Researcher: The target is a DUF2969 domain-containing protein from Lactobacillaceae. The site mixes lysines and acidic residues on its strands, beside a loop that is both hydrophobic and acidic. How does a nanobody match such a patchwork?

The target sequence is: MLKITYLDGGIEKTKEYKNGDQFVAIQQLEVPDFEDYVKIVRVTEDNQELSLKDSTMYGLYNYLINK

The starting nanobody is: EVQLLESGGGEVQPGGSLRLSCAASGFDISSYNMSWYRQAPGKQREWVSEIERNGNTNYAESVKGRFTISRDNAKNTLYLQMSSLRAEDTAVYYCAKDSDSVSYGSDEHWGQGTLVTVKP

In silico complex, binder last:
């Protein structure tokens, strides 16, 4: 379970994915779920909080691709 | 033109239940992510829940397990079933339409709201 808390107009919202692979696959689509610049407040993978160098959807994508 | 009309608010005792409705016109709710937000007096508006085009649901931690978002595409109506209500759930509740039918974006269309009051 990948759980992303992100900012939408300054308001925190949460989106869940089955796993990091699902997120990566969706972000590779012609129309992804999120723009690259969307800010992440916190993200957990299987209840373990990830520490991102770049706290954006693009930063999360790169983290997941490179692990 | 896009219109959203919330209803179903009222006064309720702690532990009680309410069902909010959001009647939509000018667009097909099945084509967009739809959300509920709330704003208590003196507080910033906060996100409550979302139902995605594909039917997936997401909830703020403060309401998870107590609130259920749903929709009836034939009636073009969004719902929020609230149970185990607490004093901190007192707020004006708003439904919102996502600005982009194919990707996540800022919610941009809001109704006038419906007041929920949980009495001590």
């Amino acid at each position: 379970m990948l759980k992303i808390t992100y900012l939408d107009g300054g308001i925190e919202k949460t989106k869940e994915y089955k796993n990091g692979d699902q997120f990566v696959a969706i972000q590779q689509l012609e129309v992804p779920d999120f723009e690259d610049y969307v800010k992440i407040v916190r993200v957990t993978e299987d209840n373990q909080e990830l520490s991102l160098k770049d706290s954006t959807m693009y930063g999360l994508y790169n983290y997941l691709i490179n692990k | 033109e896009v219109q959203l009309l919330e209803s179903g608010g009222g006064e309720v005792q702690p532990g009680g239940s309410l069902r909010l409705s959001c009647a939509a016109s000018g667009f097909d709710i099945s084509s967009y992510n739809m959300s509920w937000y709330r704003q208590a007096p003196g507080k910033q508006r906060e996100w409550v829940s979302e139902i995605e085009r594909n039917g997936n649901t997401n909830y703020a931690e403060s309401v998870k397990g107590r609130f259920t978002i749903s929709r009836d595409n034939a009636k073009n109506t969004l719902y929020l079933q609230m149970s185990s209500l607490r004093a901190e759930d007192t707020a004006v509740y708003y439904c919102a339409k996502d600005s982009d039918s194919v990707s996540y974006g800022s919610d941009e269309h809001w109704g006038q709201g419906t007041l929920v009051t949980v009495k001590p």

Modeller: We can compare each variant with the running best, initially that nanobody. All structures and binding effects here are computed from a model of the interface, not measured. Numbering is sequential along each chain and follows no antibody scheme.

Researcher: What happens to binding with p.Glu50Ala and p.Val102Leu in the nanobody?

Modeller: It is predicted to fall sharply. Glu50 in CDR2 only grazes target Tyr6 and Lys13, and Val102 in CDR3 grazes target Pro32. The variant has no reliable pose. Losing an acid near a lysine may matter, but neither mutation is isolated.

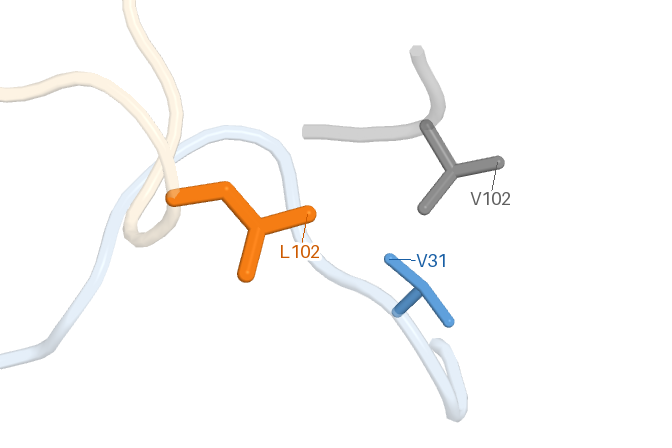
The p.Val102Leu variant overlaid on the earlier pose near target Val31, with the old side chain gray, the new one orange and target residues blue. In every panel, a dashed line is a polar contact in that particular model; the description keeps to bonds found in a majority of the models.

Researcher: Would p.Ser103Thr with p.Tyr104Gly leave binding unaffected?

Modeller: Yes, essentially, in the prediction, so neither is kept. In CDR3, Ser103 brushes target Asp33, whereas threonine rests against target Asp8. Neither tyrosine nor glycine at 104 holds a lasting contact.

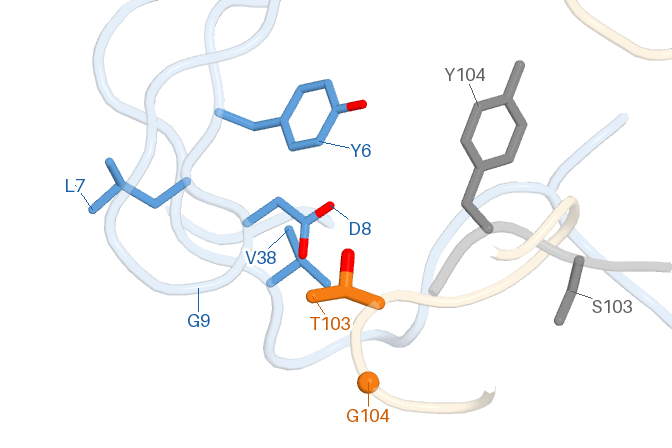
Mutations p.Ser103Thr and p.Tyr104Gly near target Tyr6, Asp8 and Val38, with the old binder overlaid on the new pose.

Researcher: With p.Tyr59Lys, p.Val102Phe and p.Ser106Arg, does the binder become less sticky?

Modeller: No, it is modelled as about equally sticky, and the start stays. Phe102 reaches target Val31, Pro32 and Glu35, more than valine does. Position 59 still only skims target Thr14, and 106 target Asp8. The extra packing brings no net gain in this combination.

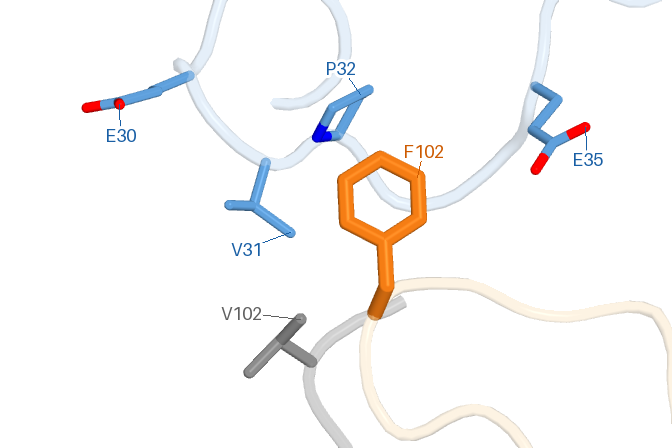
Mutation p.Val102Phe beside target Val31, Pro32 and Glu35.

Researcher: True or false: with p.Ser103Tyr, it binds less well than the running best.

Modeller: False; it is predicted to bind about as well. Tyrosine trades serine's light touch on target Asp33 for packing against Pro32 and Glu35. The contacts don't explain why that earns nothing, and it is not kept.

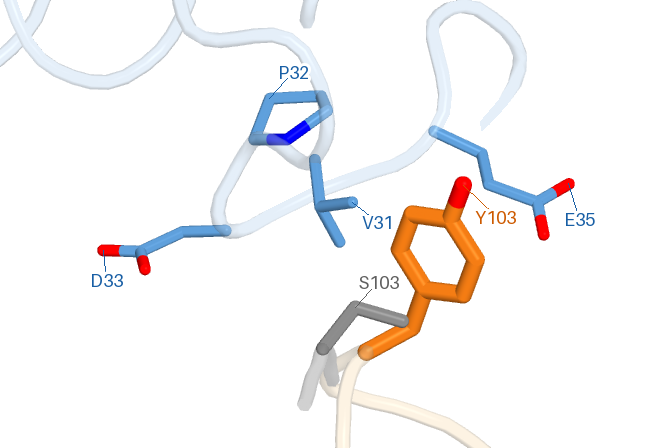
Mutation p.Ser103Tyr beside target Pro32, Asp33 and Glu35.

Researcher: What is the expected effect of p.Glu52Arg with p.Ser103Gly?

Modeller: They are expected to diminish binding. Glu52 in CDR2 forms a salt bridge with target Lys15, and the variant cannot be placed with confidence. Arginine plausibly turns attraction into repulsion, though glycine may also loosen CDR3.

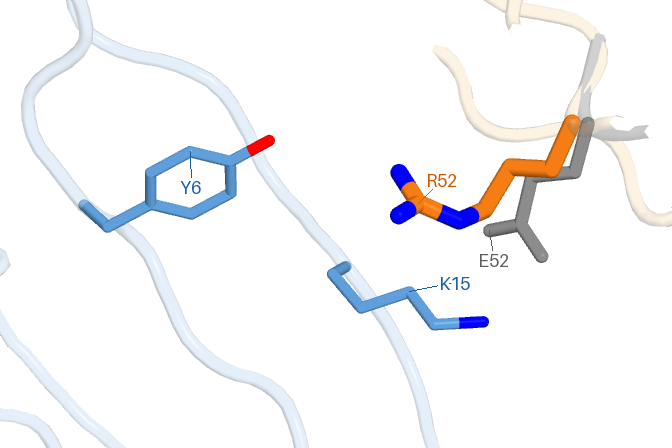
The p.Glu52Arg variant overlaid on the earlier pose near target Tyr6 and Lys15.

Researcher: Is the effect of p.Ser35Trp on affinity positive, negative or null?

Modeller: Strongly negative, as computed. Ser35 in CDR1 just reaches target Lys13, and with tryptophan no dependable pose emerges. There is probably no room for so large a ring.

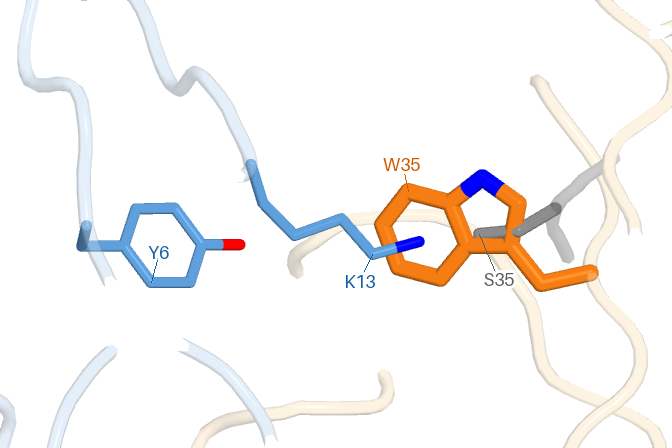
Mutation p.Ser35Trp beside target Tyr6 and Lys13.

Researcher: What happens with p.Glu52Lys, p.Tyr104His and p.Ser106Arg?

Modeller: Predicted binding goes far down, with no trustworthy pose. Beforehand, Tyr104 has no stable partner and Ser106 merely brushes target Asp8 and Gly9. The likeliest cause is again a positive charge replacing the acid that pairs with target Lys15, though this step cannot isolate it.

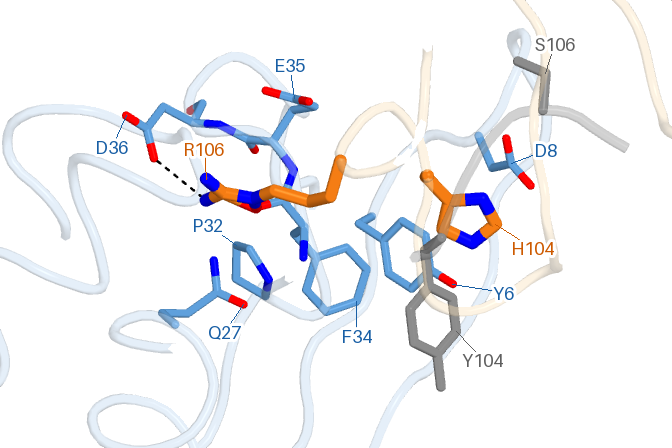
Mutations p.Tyr104His and p.Ser106Arg near target Tyr6, Asp8, Phe34 and Glu35.

Researcher: Would p.Asn58Phe with p.Tyr104Ser leave binding unchanged?

Modeller: No, modelled binding drops steeply. Asn58 in CDR2 lies against target Thr14 and Lys15 and hydrogen-bonds to the backbone of Glu16. The variant's placement is uncertain, but a phenyl ring cannot make that bond, which may matter more than changing the unengaged Tyr104.

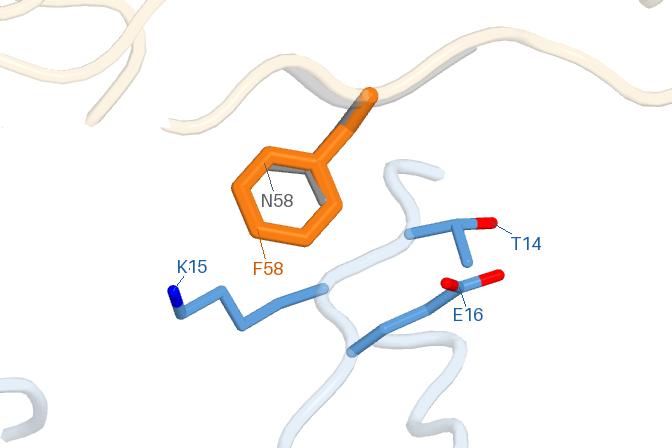
The p.Asn58Phe variant overlaid on the earlier pose near target Thr14, Lys15 and Glu16.

Researcher: Do p.Asp100Ser and p.Tyr104Ser make the binder less sticky?

Modeller: No, predicted stickiness is about the same. Asp100 has no regular contact, and serine only skims target Val31, Pro32 and Asp33. Position 104 stays unengaged. The start remains the running best.

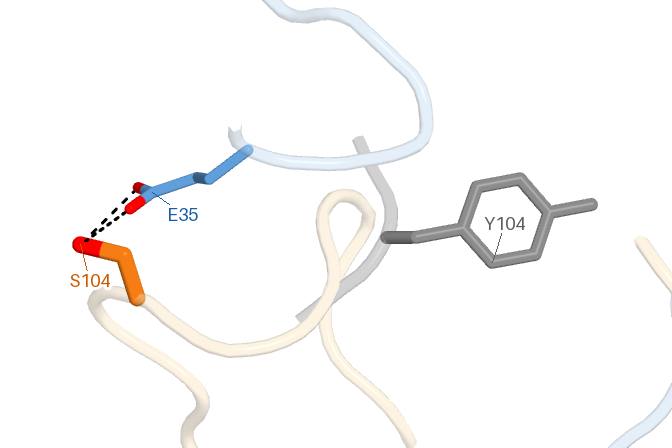
Mutation p.Tyr104Ser near target Glu35, with the old binder overlaid on the new pose.

Researcher: True or false: p.Glu52Asp with p.Asp98Glu weakens binding.

Modeller: False; predicted binding improves, and both are carried forward. Asp52 keeps the salt bridge to target Lys15. In CDR3, Asp98 has no steady partner, but the longer Glu98 bridges to target Lys13, despite nearing the like charge of target Asp8. Binder Ser101 also gains hydrogen bonds to the backbone of target Pro32 and Asp33, and Val102 settles against target Tyr6. Glutamate's reach may help, but the two mutations share the credit.

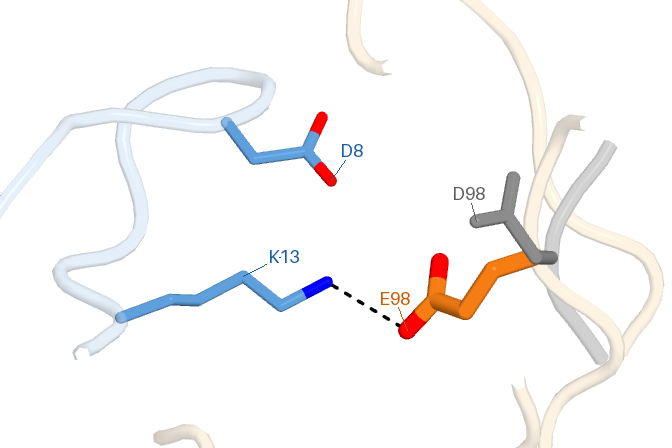
Mutation p.Asp98Glu beside target Asp8 and Lys13.

Researcher: What should we expect from p.Asp100Gly, p.Ser101Pro and p.Ser103Asp?

Modeller: They are expected to enhance binding, and all three join the running best. Gly100 gives up faint contact with target Val31 and Pro32. Pro101 exchanges serine's hydrogen bonds for packing against target Val31, Pro32, Phe34 and Glu35. Asp103 keeps serine's contact with target Glu35 and adds target Tyr37. Together they may shape CDR3 to fit the target loop.

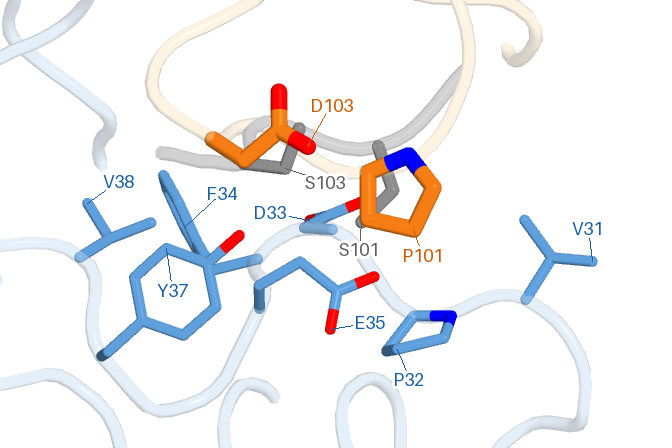
Mutations p.Ser101Pro and p.Ser103Asp beside target Val31, Pro32, Phe34, Glu35 and Tyr37.

Researcher: Is the effect of p.Pro101Ser positive, negative or null?

Modeller: About null in the prediction, so proline stays. Serine replaces the ring's packing with hydrogen bonds to target Glu35 and to the backbone of Pro32 and Glu35, while binder Tyr104 loses contact with target Tyr37. Either chemistry seems to serve, so proline alone is unlikely to explain the previous gain.

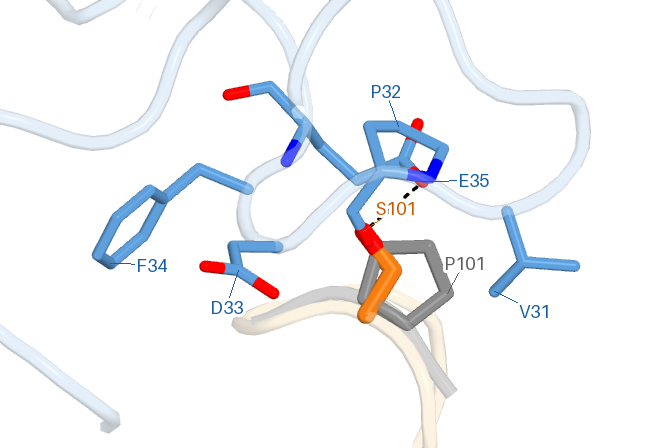
Mutation p.Pro101Ser beside target Val31, Pro32, Phe34 and Glu35.

Researcher: What happens to binding with p.Asp52Ile?

Modeller: It is predicted to go down a long way. The salt bridge to target Lys15 disappears, and isoleucine meets target Asp33 in a shifted pose. Binder Asn58 loses its hold on target Thr14 and the Glu16 backbone. New contacts, including binder Glu50 with target Tyr6 and binder Arg53 with target Val31, do not compensate. This lone mutation suggests that the acid at 52 anchors the pose.

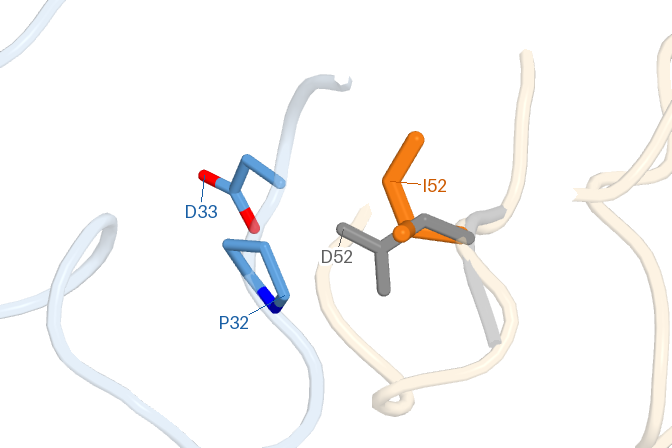
Mutation p.Asp52Ile near target Pro32 and Asp33, with the old binder overlaid on the new pose.

Researcher: Would p.Val102Thr leave binding unaffected?

Modeller: Yes, essentially, as modelled, and valine stays. Val102 nestles against target Tyr6, Asp8, Phe34 and Val38, with backbone-to-backbone hydrogen bonds to Asp33 and Glu35. Threonine sits against target Val31 instead, and binder Tyr37 loses a hydrogen bond to target Lys13. The contacts do not explain why so much change costs so little.

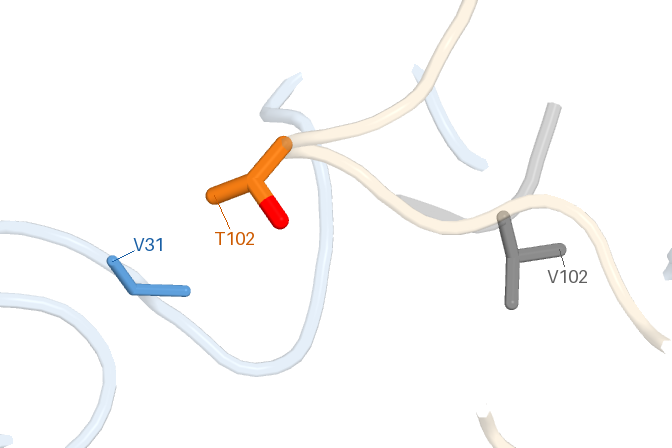
Mutation p.Val102Thr near target Val31, with the old binder overlaid on the new pose.

Researcher: With p.Asp52Leu, p.Asn58Asp and p.Asp103Asn, is the binder less sticky?

Modeller: Yes, much less, by prediction. Leu52 only grazes target Lys15 and Asp33. Asp58 keeps asparagine's contacts and forms its own salt bridge to target Lys15. Asn103 retains target Glu35 but loses target Tyr37, and Val102 loses target Val38. A bridge from 58 apparently cannot offset these combined losses.

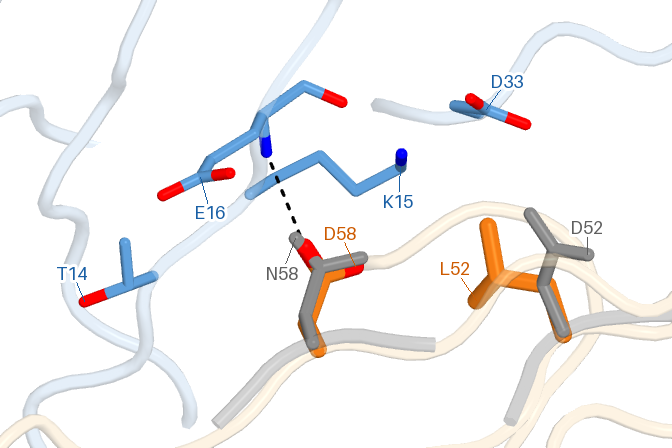
Mutations p.Asn58Asp and p.Asp52Leu beside target Thr14, Lys15, Glu16 and Asp33.

Researcher: True or false: with p.Glu98His and p.Asp103Gln, it binds less well than the running best.

Modeller: True, predicted binding is weaker. His98 loses the bridge to target Lys13, and Gln103 moves from target Glu35 and Tyr37 to Asp33. Binder Pro101 also loses much of its packing. Either the missing charge pair or the disturbed loop could be responsible.

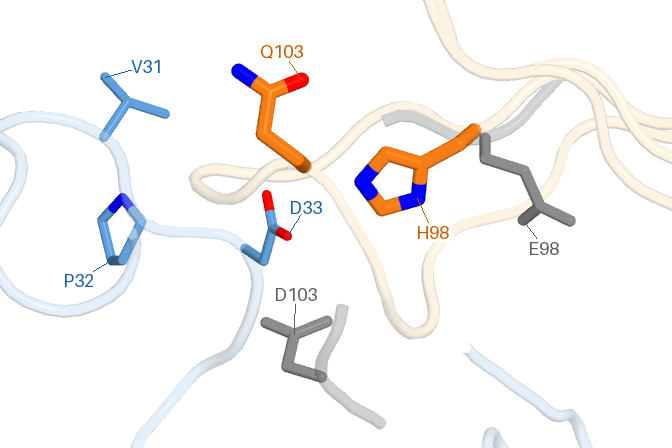
Mutations p.Asp103Gln and p.Glu98His with target Val31, Pro32 and Asp33, the old binder overlaid on the new pose.

Researcher: What is the expected effect of p.Glu108Lys?

Modeller: It is expected to enhance binding, and it is carried forward. Glu108 in CDR3 sits near target Asp8, acid against acid, whereas lysine forms a salt bridge there. That reversal seems to outweigh the new like-charge approach to target Lys13.

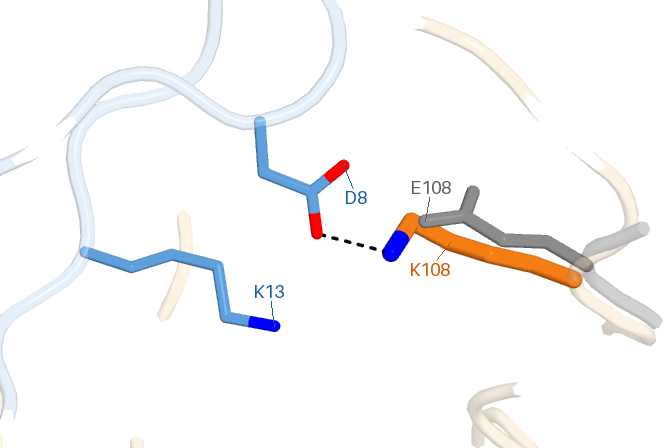
Mutation p.Glu108Lys beside target Asp8 and Lys13.

Researcher: Is p.Asn58Gln with p.Val102Ile positive, negative or null for affinity?

Modeller: Strongly negative in the prediction. Gln58 keeps the hydrogen bond to the target's Glu16 backbone, but its packing slides from Thr14 and Lys15 to Lys15 and Glu16. Ile102 keeps valine's contacts except target Val38. Each side chain grows by one carbon, so a tight fit is possible, but these modest shifts hardly explain so large a drop.

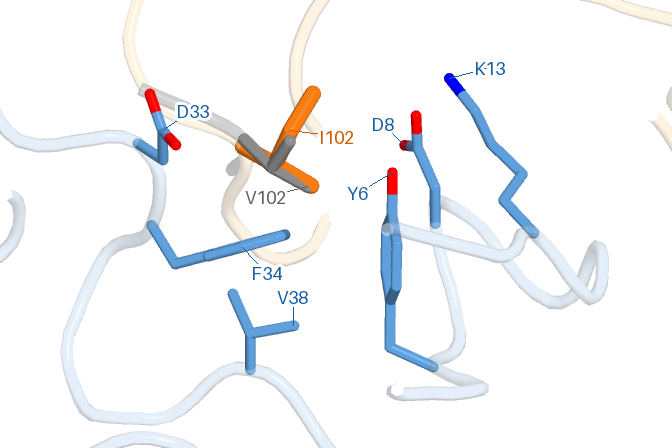
Mutation p.Val102Ile beside target Tyr6, Asp8, Phe34 and Val38.

Researcher: What happens with p.Asn58Phe, p.Asp103Ser and p.Tyr104Ser?

Modeller: Modelled binding goes down. Phe58 leans on target Lys15 and Glu16 but loses Thr14 and the backbone hydrogen bond. Ser103 still meets target Glu35, while Ser104 gives up tyrosine's packing against target Tyr37, and Pro101 parts from target Glu35. The cost may be shared between CDR2 and CDR3.

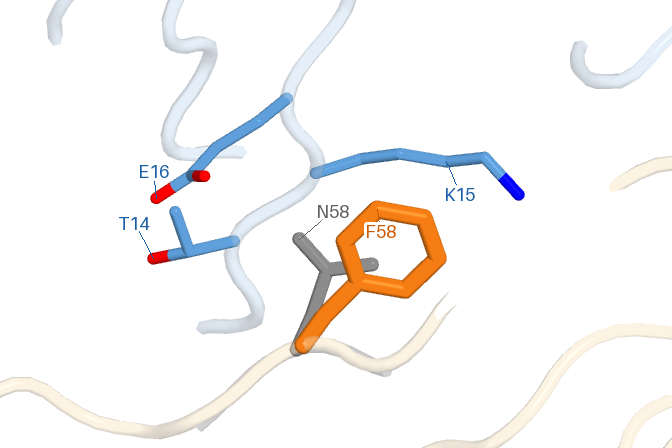
Mutation p.Asn58Phe beside target Thr14, Lys15 and Glu16.

Researcher: Which design comes out best overall?

Modeller: The one carrying p.Glu52Asp, p.Asp98Glu, p.Asp100Gly, p.Ser101Pro, p.Ser103Asp and p.Glu108Lys. It is predicted to bind far better than the start, with moderate confidence in its interface.

Its sequence is: EVQLLESGGGEVQPGGSLRLSCAASGFDISSYNMSWYRQAPGKQREWVSEIDRNGNTNYAESVKGRFTISRDNAKNTLYLQMSSLRAEDTAVYYCAKESGPVDYGSDKHWGQGTLVTVKP

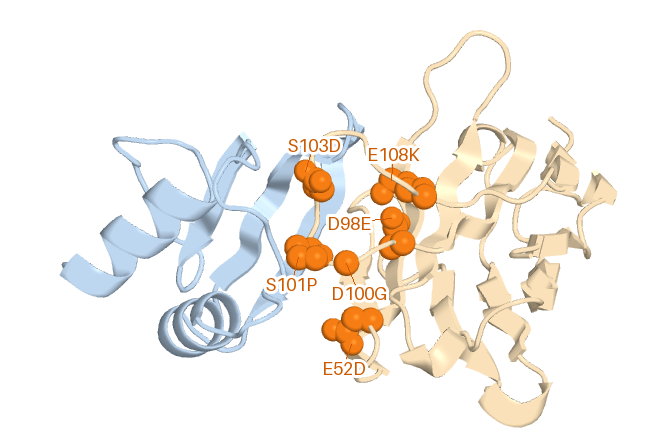
The whole final complex, with the target pale blue, the binder pale orange and side chains that differ from the start as orange spheres.

Researcher: What does this target want from a binder?

Modeller: The predictions favor charges matched to individual residues on the strands: an acid at binder position 52 for target Lys15, glutamates at 50 and 98 for target Lys13, and lysine at 108 for target Asp8. The evidence is cleanest at 52 and 108, where single mutations isolate the effect. They also favor the small, polar Asn58 against the target's Glu16 backbone, although its replacements all come with other mutations.

The framework contributes contacts that no step tests. Binder Tyr37 and Trp47 cover target Ile11, Lys13 and Thr14, while Glu61 and Lys64 pair with target Lys3 and Glu16 respectively. Along the target loop, the predictions favor a close-fitting CDR3 from 101 to 104, with proline or serine at 101 and valine or threonine at 102, followed in the best design by Asp103 and Tyr104.

They argue against a positive or hydrophobic side chain at 52, a bulky one at 35, and probably anything larger than asparagine at 58. Extra aromatic packing at 102 or 103 shows no predicted benefit.